# Mutating a nanobody against a phage transcriptional regulator

The surface covered by this nanobody lay mostly on helices of its target, a phage transcriptional regulator from Enterobacterales, with a few loop residues completing the site. It mixed aliphatic side chains with polar and acidic ones.

Target sequence: MKHPAVERAIQIAGSQKSLAVAIGRPQSLISSWLNCKKKVSAKSVPEIVDLTNGEVLAHELRPDLPRVFPAPKD

Starting nanobody: QVQLVESGGGLVQAGGSLRLSCAASGSISSIYRAGWYRQAPGKQRELVAVIFSNGRTDYADSVEGRSTISSDNAKNTVYLQLSSLKPEDTAVYYCNAIIRTSGPGGRPGEYWGQGTQVTVSS

Predicted complex (target, then binder):
């Protein structure tokens, strides 16, 4: 099972290693997010949103936290 | 119709310096990652340096301490300063970028320049 928003972020960064470098985290953590072994760290969510210029959205990275990271609508 | 055009290559003596430039042109919405790869004869293409949209960088071990990558986002241009050049730095240097094109349906894509020759004489 792959995390679809993390997968898009990896594509935009070029690789898991590139995403890890770009947001200042270990590559093993990126892999754990991608394979749904761990939830995306809440503090990394805004860095991924900014890195992708909003192509990947906060609520997509952490859909379990809708009050912290609401979907943009209405 | 994104194009990457490299410049600044040439012949230089060992110990010398070069500055490579890569200008991106076309319908560009965002540049997420830009950098340089090189390929020496008989070898696989290898990463030299990369800069991300947030300003973070990564360098190959072989050029760490001897290279600086930088960008001018207003001009869609990335620069690689190489110093203390060695004959083993001789290669074709390729600009590479991950760019989202402008307009509806634009999406991230990977683009390559045609390469610029760097030759370091001993």
């Amino acid at each position: 099972m792959k995390h679809p928003a993390v997968e898009r972020a990896i594509q935009i960064a070029g690789s898991q290693k590139s995403l890890a470098v770009a947001i200042g985290r270990p590559q093993s953590l990126i892999s754990s997010w991608l394979n749904c072994k761990k939830k995306v760290s809440a503090k990394s969510v805004p860095e991924i949103v900014d890195l992708t210029n909003g192509e990947v959205l906060a609520h997509e990275l952490r859909p379990d936290l809708p009050r912290v990271f609401p979907a943009p609508k209405d | 119709q994104v194009q990457l055009v490299e410049s600044g290559g040439g012949l230089v003596q060992a110990g010398g310096s070069l500055r490579l430039s890569c200008a991106a042109s076309g319908s560009i919405s965002s540049i997420y990652r830009a950098g340089w790869y090189r390929q020496a004869p008989g070898k696989q293409r290898e990463l030299v340096a990369v800069i991300f949209s947030n300003g973070r960088t990564d360098y190959a071990d072989s050029v760490e301490g001897r290279s600086t990558i930088s960008s001018d986002n207003a001009k869609n241009t990335v620069y690689l300063q190489l110093s203390s050049l060695k004959p083993e730095d001789t290669a074709v240097y390729y600009c590479n970028a991950i760019i989202r094109t402008s307009g509806p349906g634009g999406r991230p894509g990977e683009y390559w320049g045609q390469g610029t020759q760097v030759t370091v004489s001993s």

Residues are numbered sequentially along each chain, rather than by an antibody convention. Every mutation was made in the nanobody, starting from the best design at that point, called the current lead. Each outcome came from comparing modelled interfaces, so structures and effects alike were computed rather than measured.

## 1. Arginine 33 to lysine

Mutating arginine 33 to lysine, in CDR1, decreased predicted affinity. Arg33 had only grazed target Ala13, Gly14 and Ser18, yet the mutant could not be placed reliably on the target. Since lysine is also cationic, charge alone was probably not what arginine supplied.

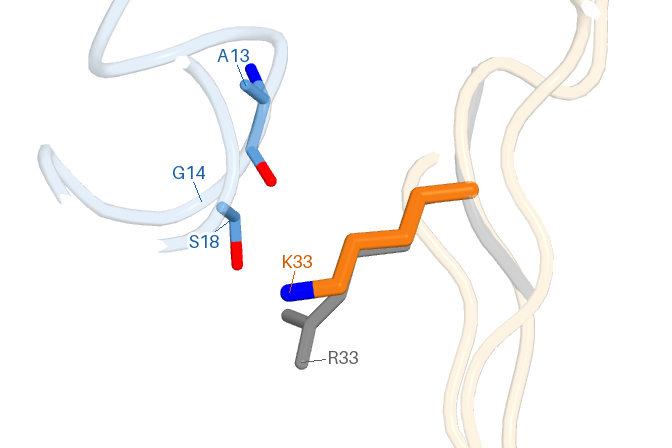
Arginine 33 (gray) to lysine (orange), overlaid on the lead's pose, with target Ala13, Gly14 and Ser18 in blue. Throughout, dashed lines are the polar contacts of just the one model drawn; the discussion ignores those that don't recur across predictions.

## 2. Tyrosine 32 to proline

The tyrosine 32 to proline mutant ranked worse than the starting design. In CDR1, Tyr32 had rested against target Ile12 and Thr52 and hydrogen-bonded to Glu55; with proline, the binding mode was uncertain. Proline removes the aromatic ring and restricts the backbone, and either effect could have contributed.

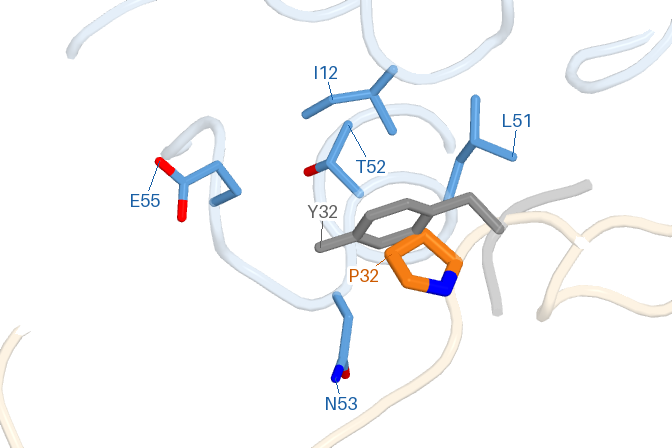
Tyrosine 32 to proline, beside target Ile12, Thr52 and Glu55.

## 3. Arginine 33 to serine and asparagine 54 to valine

Combining arginine 33 to serine with asparagine 54 to valine decreased predicted affinity sharply. Asn54, in CDR2, had formed a hydrogen bond to the backbone of target Ala22, which a valine side chain cannot do. No dependable complex emerged, and the loss could not be divided between the mutations.

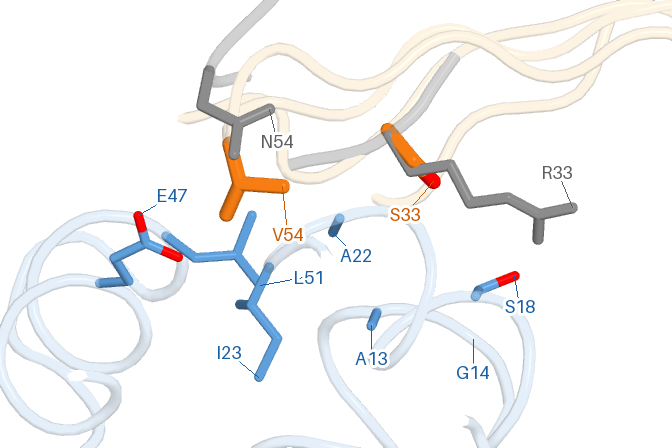
Arginine 33 to serine and asparagine 54 to valine, overlaid on the lead's pose near target Ala13, Ser18 and Ala22.

## 4. Phenylalanine 52 to threonine

With phenylalanine 52 mutated to threonine, the design ranked far worse. This CDR2 ring had lain across target Ser18, Val21, Ala22 and Leu51, a largely nonpolar helical patch. The mutant had no well-defined position on the target, plausibly because a small, polar side chain could not cover that patch.

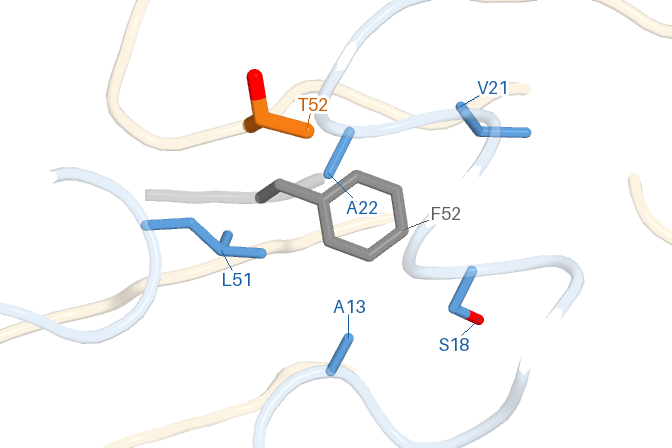
Phenylalanine 52 to threonine, with target Ser18, Val21, Ala22 and Leu51.

## 5. Phenylalanine 52 to aspartate and arginine 100 to histidine

Phenylalanine 52 to aspartate, paired with arginine 100 to histidine, caused a large decrease in predicted affinity. Aspartate put a charge where the ring had met nonpolar surface, while the shorter, mostly neutral histidine replaced a CDR3 residue that had formed a salt bridge with target Glu55. Either could have been harmful, and the modelled complex was too uncertain to interpret.

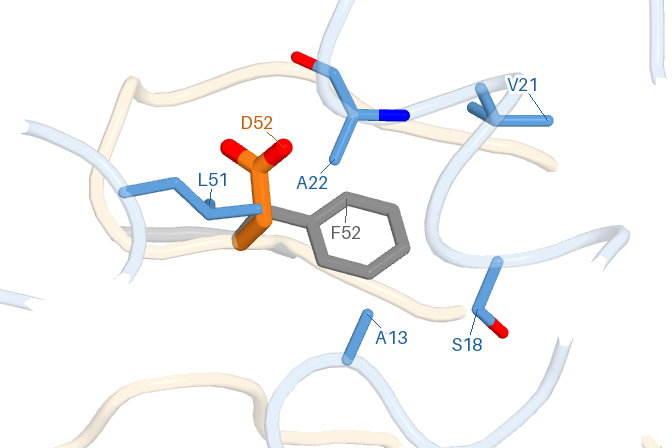
Phenylalanine 52 to aspartate, superimposed on the lead's pose beside target Ser18, Val21, Ala22 and Leu51.

## 6. Arginine 33 to tyrosine

Arginine 33 to tyrosine ranked far worse than the current lead. A rigid ring may have fitted poorly where the flexible arginine skirted target Ala13, Gly14 and Ser18. Without a trustworthy structure of the mutant complex, this remained a conjecture.

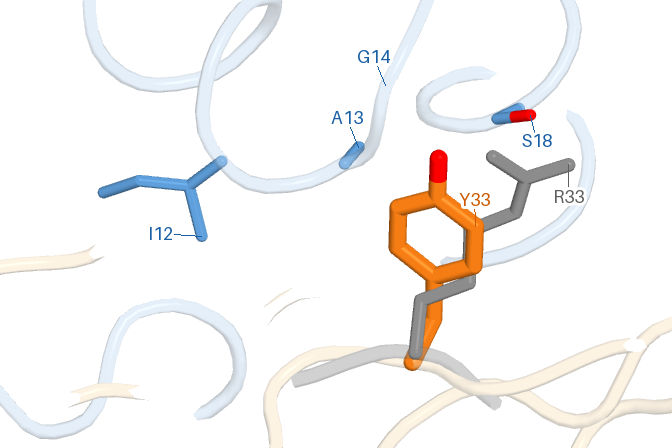
Arginine 33 to tyrosine, overlaid on the lead's pose with target Ile12, Ala13, Gly14 and Ser18.

## 7. Alanine 34 to valine

Predicted affinity decreased on mutating alanine 34 to valine. Ala34, in CDR1, had made no consistent contact with the target, so contacts did not explain the result or the mutant's uncertain placement. The added bulk might have disturbed the nanobody's own packing.

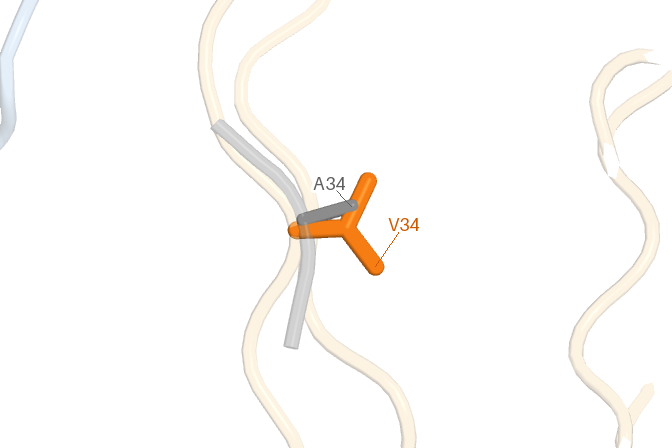
Alanine 34 to valine, superimposed on the lead's pose, with no target residue near enough to show.

## 8. Phenylalanine 52 to valine

The phenylalanine 52 to valine mutant ranked far worse. Like the threonine mutant, it gave no reliable complex, although valine is nonpolar. Hydrophobicity alone therefore seemed insufficient: spanning target Ser18, Val21, Ala22 and Leu51 probably required the size or flat face of the ring.

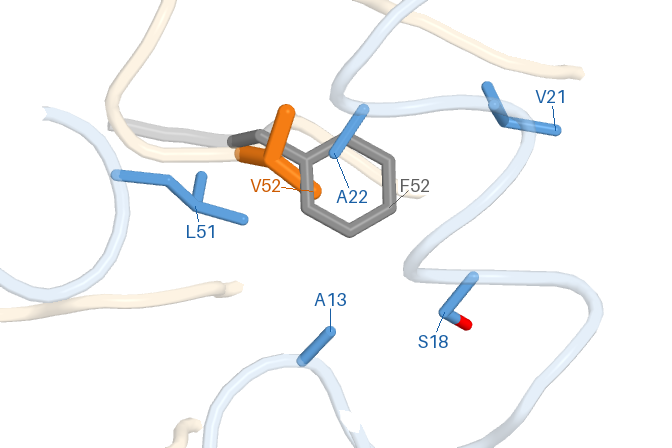
Phenylalanine 52 to valine, overlaid on the lead's pose near target Ser18, Val21, Ala22 and Leu51.

## 9. Arginine 100 to leucine

Mutating arginine 100 to leucine greatly decreased predicted affinity. Arg100 had both leaned against target Glu55 and paired with its charge. Leucine cannot form that salt bridge, which may explain why the mutant found no clear binding mode. The starting design remained the current lead.

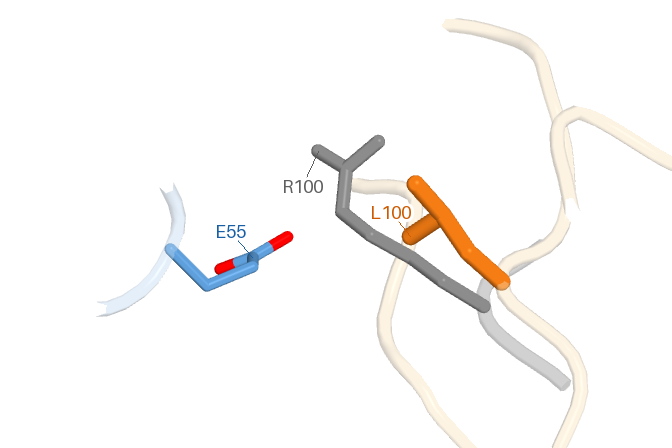
Arginine 100 to leucine, superimposed on the lead's pose opposite target Glu55.

## 10. Tyrosine 32 to phenylalanine and arginine 56 to glutamine

Together, tyrosine 32 to phenylalanine and arginine 56 to glutamine increased predicted affinity. Phe32 kept the packing against target Ile12 and Thr52 and, lacking a hydroxyl, rested against Glu55 instead of hydrogen-bonding to it. In CDR2, Arg56 had packed against target Ala22 and Ile23, hydrogen-bonded to their backbones and formed a salt bridge with Glu47. Gln56 retained only the packing against Ala22.

The lost polar interactions may have contributed little, since polar groups must shed water to pair up. Neither mutation was tested alone, so neither could take the credit. Both were carried forward in the new lead.

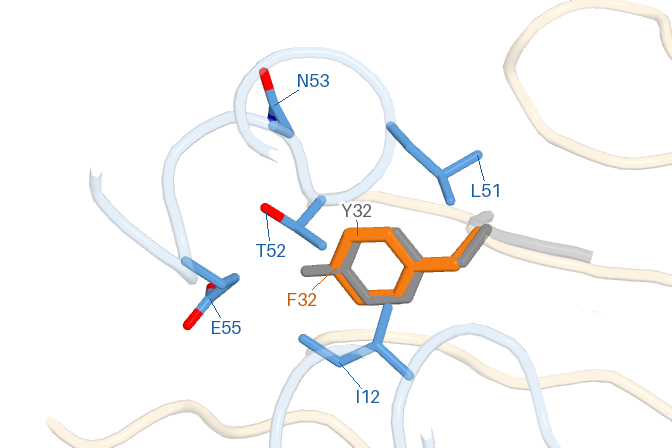
Tyrosine 32 to phenylalanine, with target Ile12, Thr52 and Glu55.

## 11. Isoleucine 98 to arginine

Isoleucine 98 to arginine, in CDR3, ranked worse and was not kept. Arg98 preserved the contact with target Ile12 and added a salt bridge to Glu55, while nanobody Arg33 gained a hydrogen bond to the Ile12 backbone and contact with target Ala13. However, nanobody Phe32 exchanged target Ile12 and Glu55 for Asn53, and nanobody Ser53 lost its hydrogen bond to the backbone of target Leu51. These disturbances apparently outweighed the new charge pair.

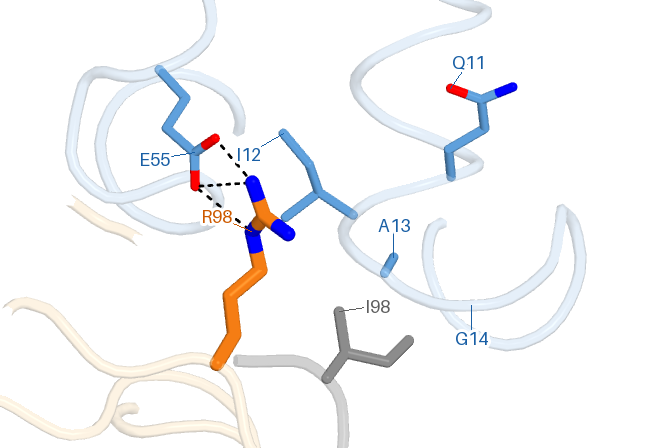
Isoleucine 98 to arginine, beside target Ile12, Ala13 and Glu55.

## 12. Serine 53 to arginine

The serine 53 to arginine mutant ranked better and became the current lead. In CDR2, Ser53 had hydrogen-bonded to the backbone of target Leu51. Arg53 instead bonded to the backbone of target Asp50, and both packed against and hydrogen-bonded to target Asn53. A long side chain tipped with hydrogen-bond donors seemed to suit this polar junction of helix and loop.

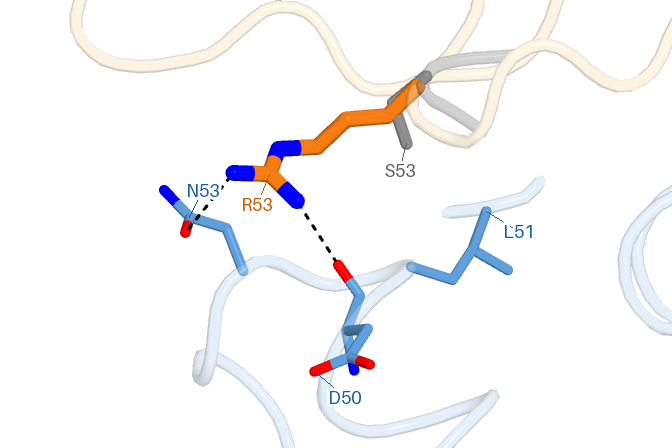
Serine 53 to arginine, with target Asp50, Leu51 and Asn53.

## 13. Glutamine 56 to valine

Mutating glutamine 56 to valine increased predicted affinity. Whereas Gln56 had rested only on target Ala22, Val56 also met Val21. A compact hydrophobic side chain probably matched these aliphatic helix residues better than a flexible amide did. The mutation joined the current lead.

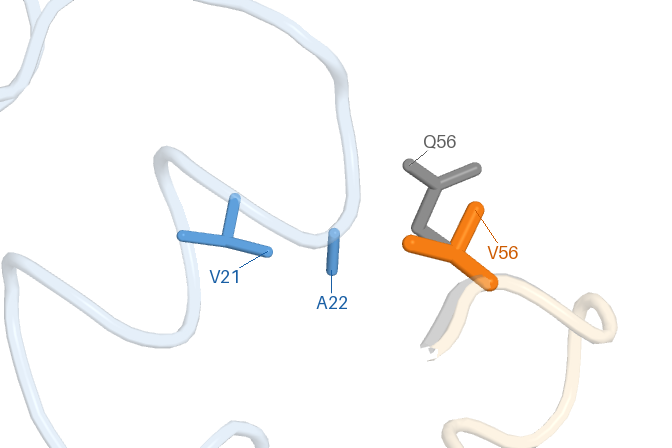
Glutamine 56 to valine, next to target Val21 and Ala22.

## 14. Arginine 33 to tyrosine

In the updated lead, arginine 33 to tyrosine again ranked far worse. Arg33 had only brushed target Ala13 and Ser18, but with tyrosine the complex could not be modelled with confidence. The position remained more sensitive than its light contacts could explain.

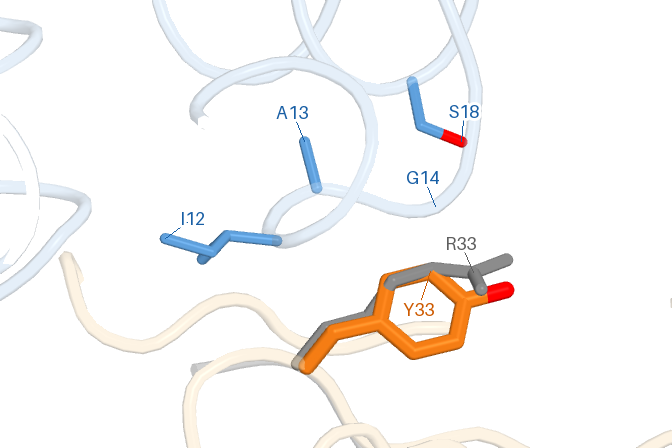
Arginine 33 to tyrosine, with target Ile12, Ala13, Gly14 and Ser18.

## 15. Serine 30 to phenylalanine

Serine 30 to phenylalanine, in CDR1, decreased predicted affinity. The serine's hydrogen bond to target Asn53 gave way to ring packing, and nanobody Arg53 lost its interactions with both that asparagine and the target Asp50 backbone. Nanobody Arg33 gained a hydrogen bond to target Ser18, and Phe52 gained contact with target Leu51, but these did not compensate. The new ring may have crowded Arg53 away from their shared partner.

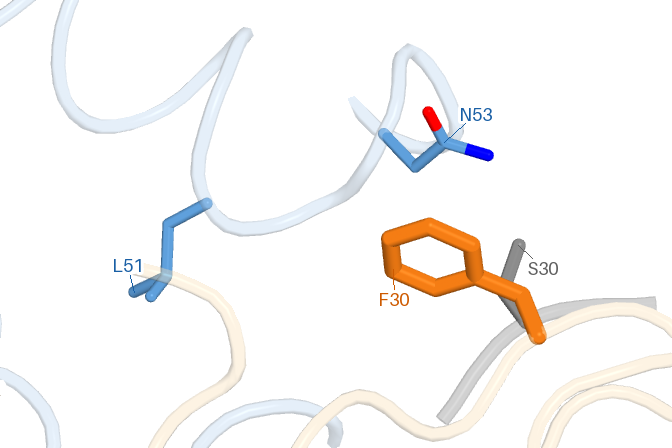
Serine 30 to phenylalanine, near target Leu51 and Asn53.

## 16. Isoleucine 98 to arginine

When isoleucine 98 to arginine was repeated in the current lead, it ranked far worse. Arg98 again kept contact with target Ile12 and formed a salt bridge with Glu55. Nanobody Arg33 gained a hydrogen bond to the Ile12 backbone, and Phe52 reached target Ala13. Meanwhile, nanobody Phe32 left target Ile12 for Asn53, and nanobody Arg53 lost its packing there and its bond to the target Asp50 backbone. Disrupting Arg53 as well as Phe32 might account for the heavier penalty than in mutant 11.

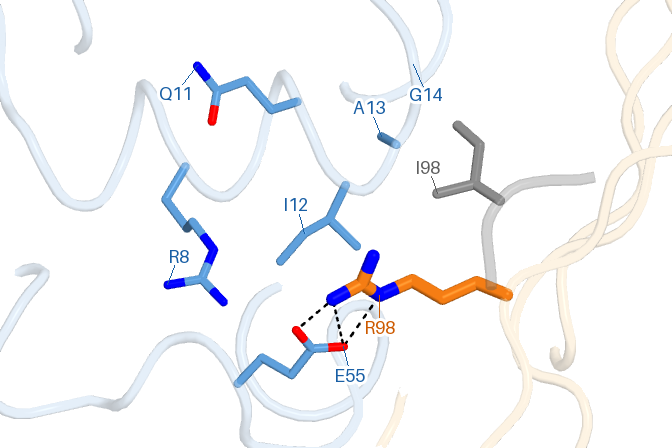
Isoleucine 98 to arginine, with target Arg8, Gln11, Ile12 and Glu55.

## 17. Serine 30 to phenylalanine and arginine 33 to tyrosine

Pairing serine 30 to phenylalanine with arginine 33 to tyrosine decreased predicted affinity steeply. The mutant lacked both the hydroxyl that had bonded to target Asn53 and the arginine beside target Ala13 and Ser18, and its placement was unresolved. Each mutation had been unfavorable alone, and the tyrosine by itself had sufficed for a large loss.

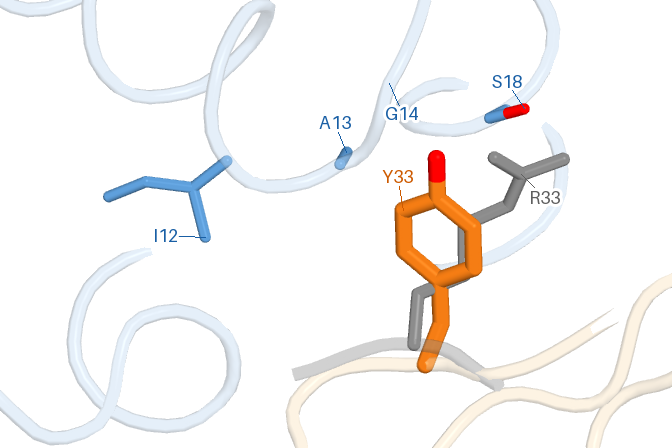
Arginine 33 to tyrosine in the double mutant, beside target Ile12, Ala13, Gly14 and Ser18.

## 18. Phenylalanine 32 to serine

The phenylalanine 32 to serine mutant ranked far worse. Ser32 still touched target Ile12 and added a hydrogen bond to its backbone, but no longer reached target Thr52 or Glu55. Nanobody Ser30 also lost its bond to target Asn53, although Phe52 gained contact with target Leu51. The new interactions appeared to be a poor substitute for the ring's broad coverage.

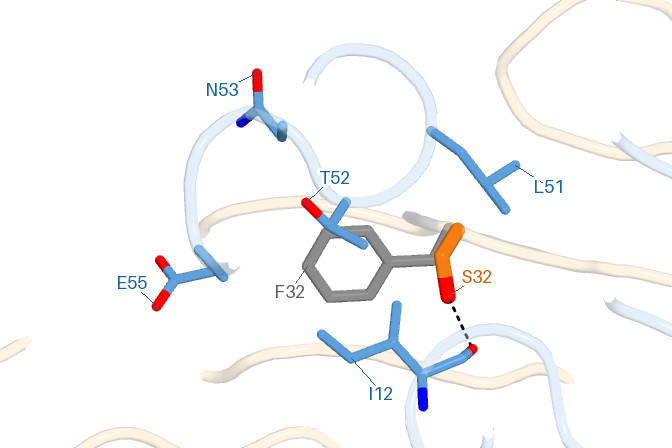
Phenylalanine 32 to serine, with target Ile12, Thr52 and Glu55.

## The final design and the target's preferences

Mutant 13 was the best design overall, ranking far better than the start with a confidently predicted interface. Its net mutations were tyrosine 32 to phenylalanine, serine 53 to arginine and arginine 56 to valine, the last by way of glutamine.

Final nanobody: QVQLVESGGGLVQAGGSLRLSCAASGSISSIFRAGWYRQAPGKQRELVAVIFRNGVTDYADSVEGRSTISSDNAKNTVYLQLSSLKPEDTAVYYCNAIIRTSGPGGRPGEYWGQGTQVTVSS

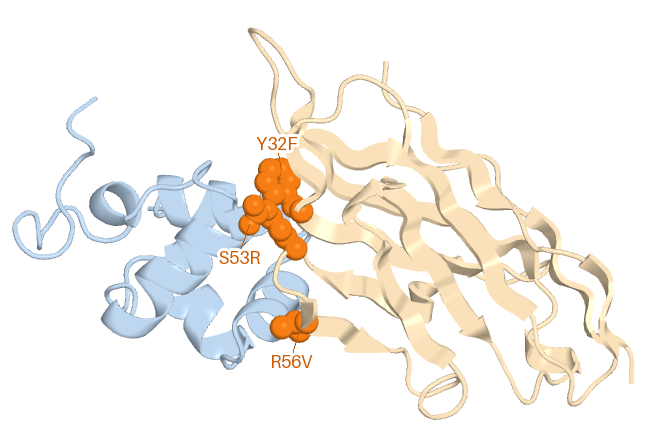
The final complex, with the target in pale blue, the nanobody in pale orange and the side chains that differ from the start as orange spheres.

The predictions favored aromatic rings at nanobody positions 32 and 52. In the final model, Phe32 covered target Ile12, Thr52 and Glu55, and Phe52 lay on target Ser18 and Ala22. They also favored a compact hydrophobic residue at 56, against target Val21 and Ala22, a long hydrogen-bond donor at 53, reaching target Asp50 and Asn53, and arginine at 100, paired with target Glu55. Nanobody Ser30, Arg33, Ala34 and Ile98 each outranked the replacements tried. Nanobody Asn54, Asp58 and Pro108 also contacted the target, but their individual importance was untested.

The changes to avoid, according to the predictions, were replacing either ring with a small residue, removing the charge at 100, substituting Arg33 and adding bulk at 30 or 34. A new salt bridge from position 98 was also disfavored, probably because it came at the expense of neighboring contacts.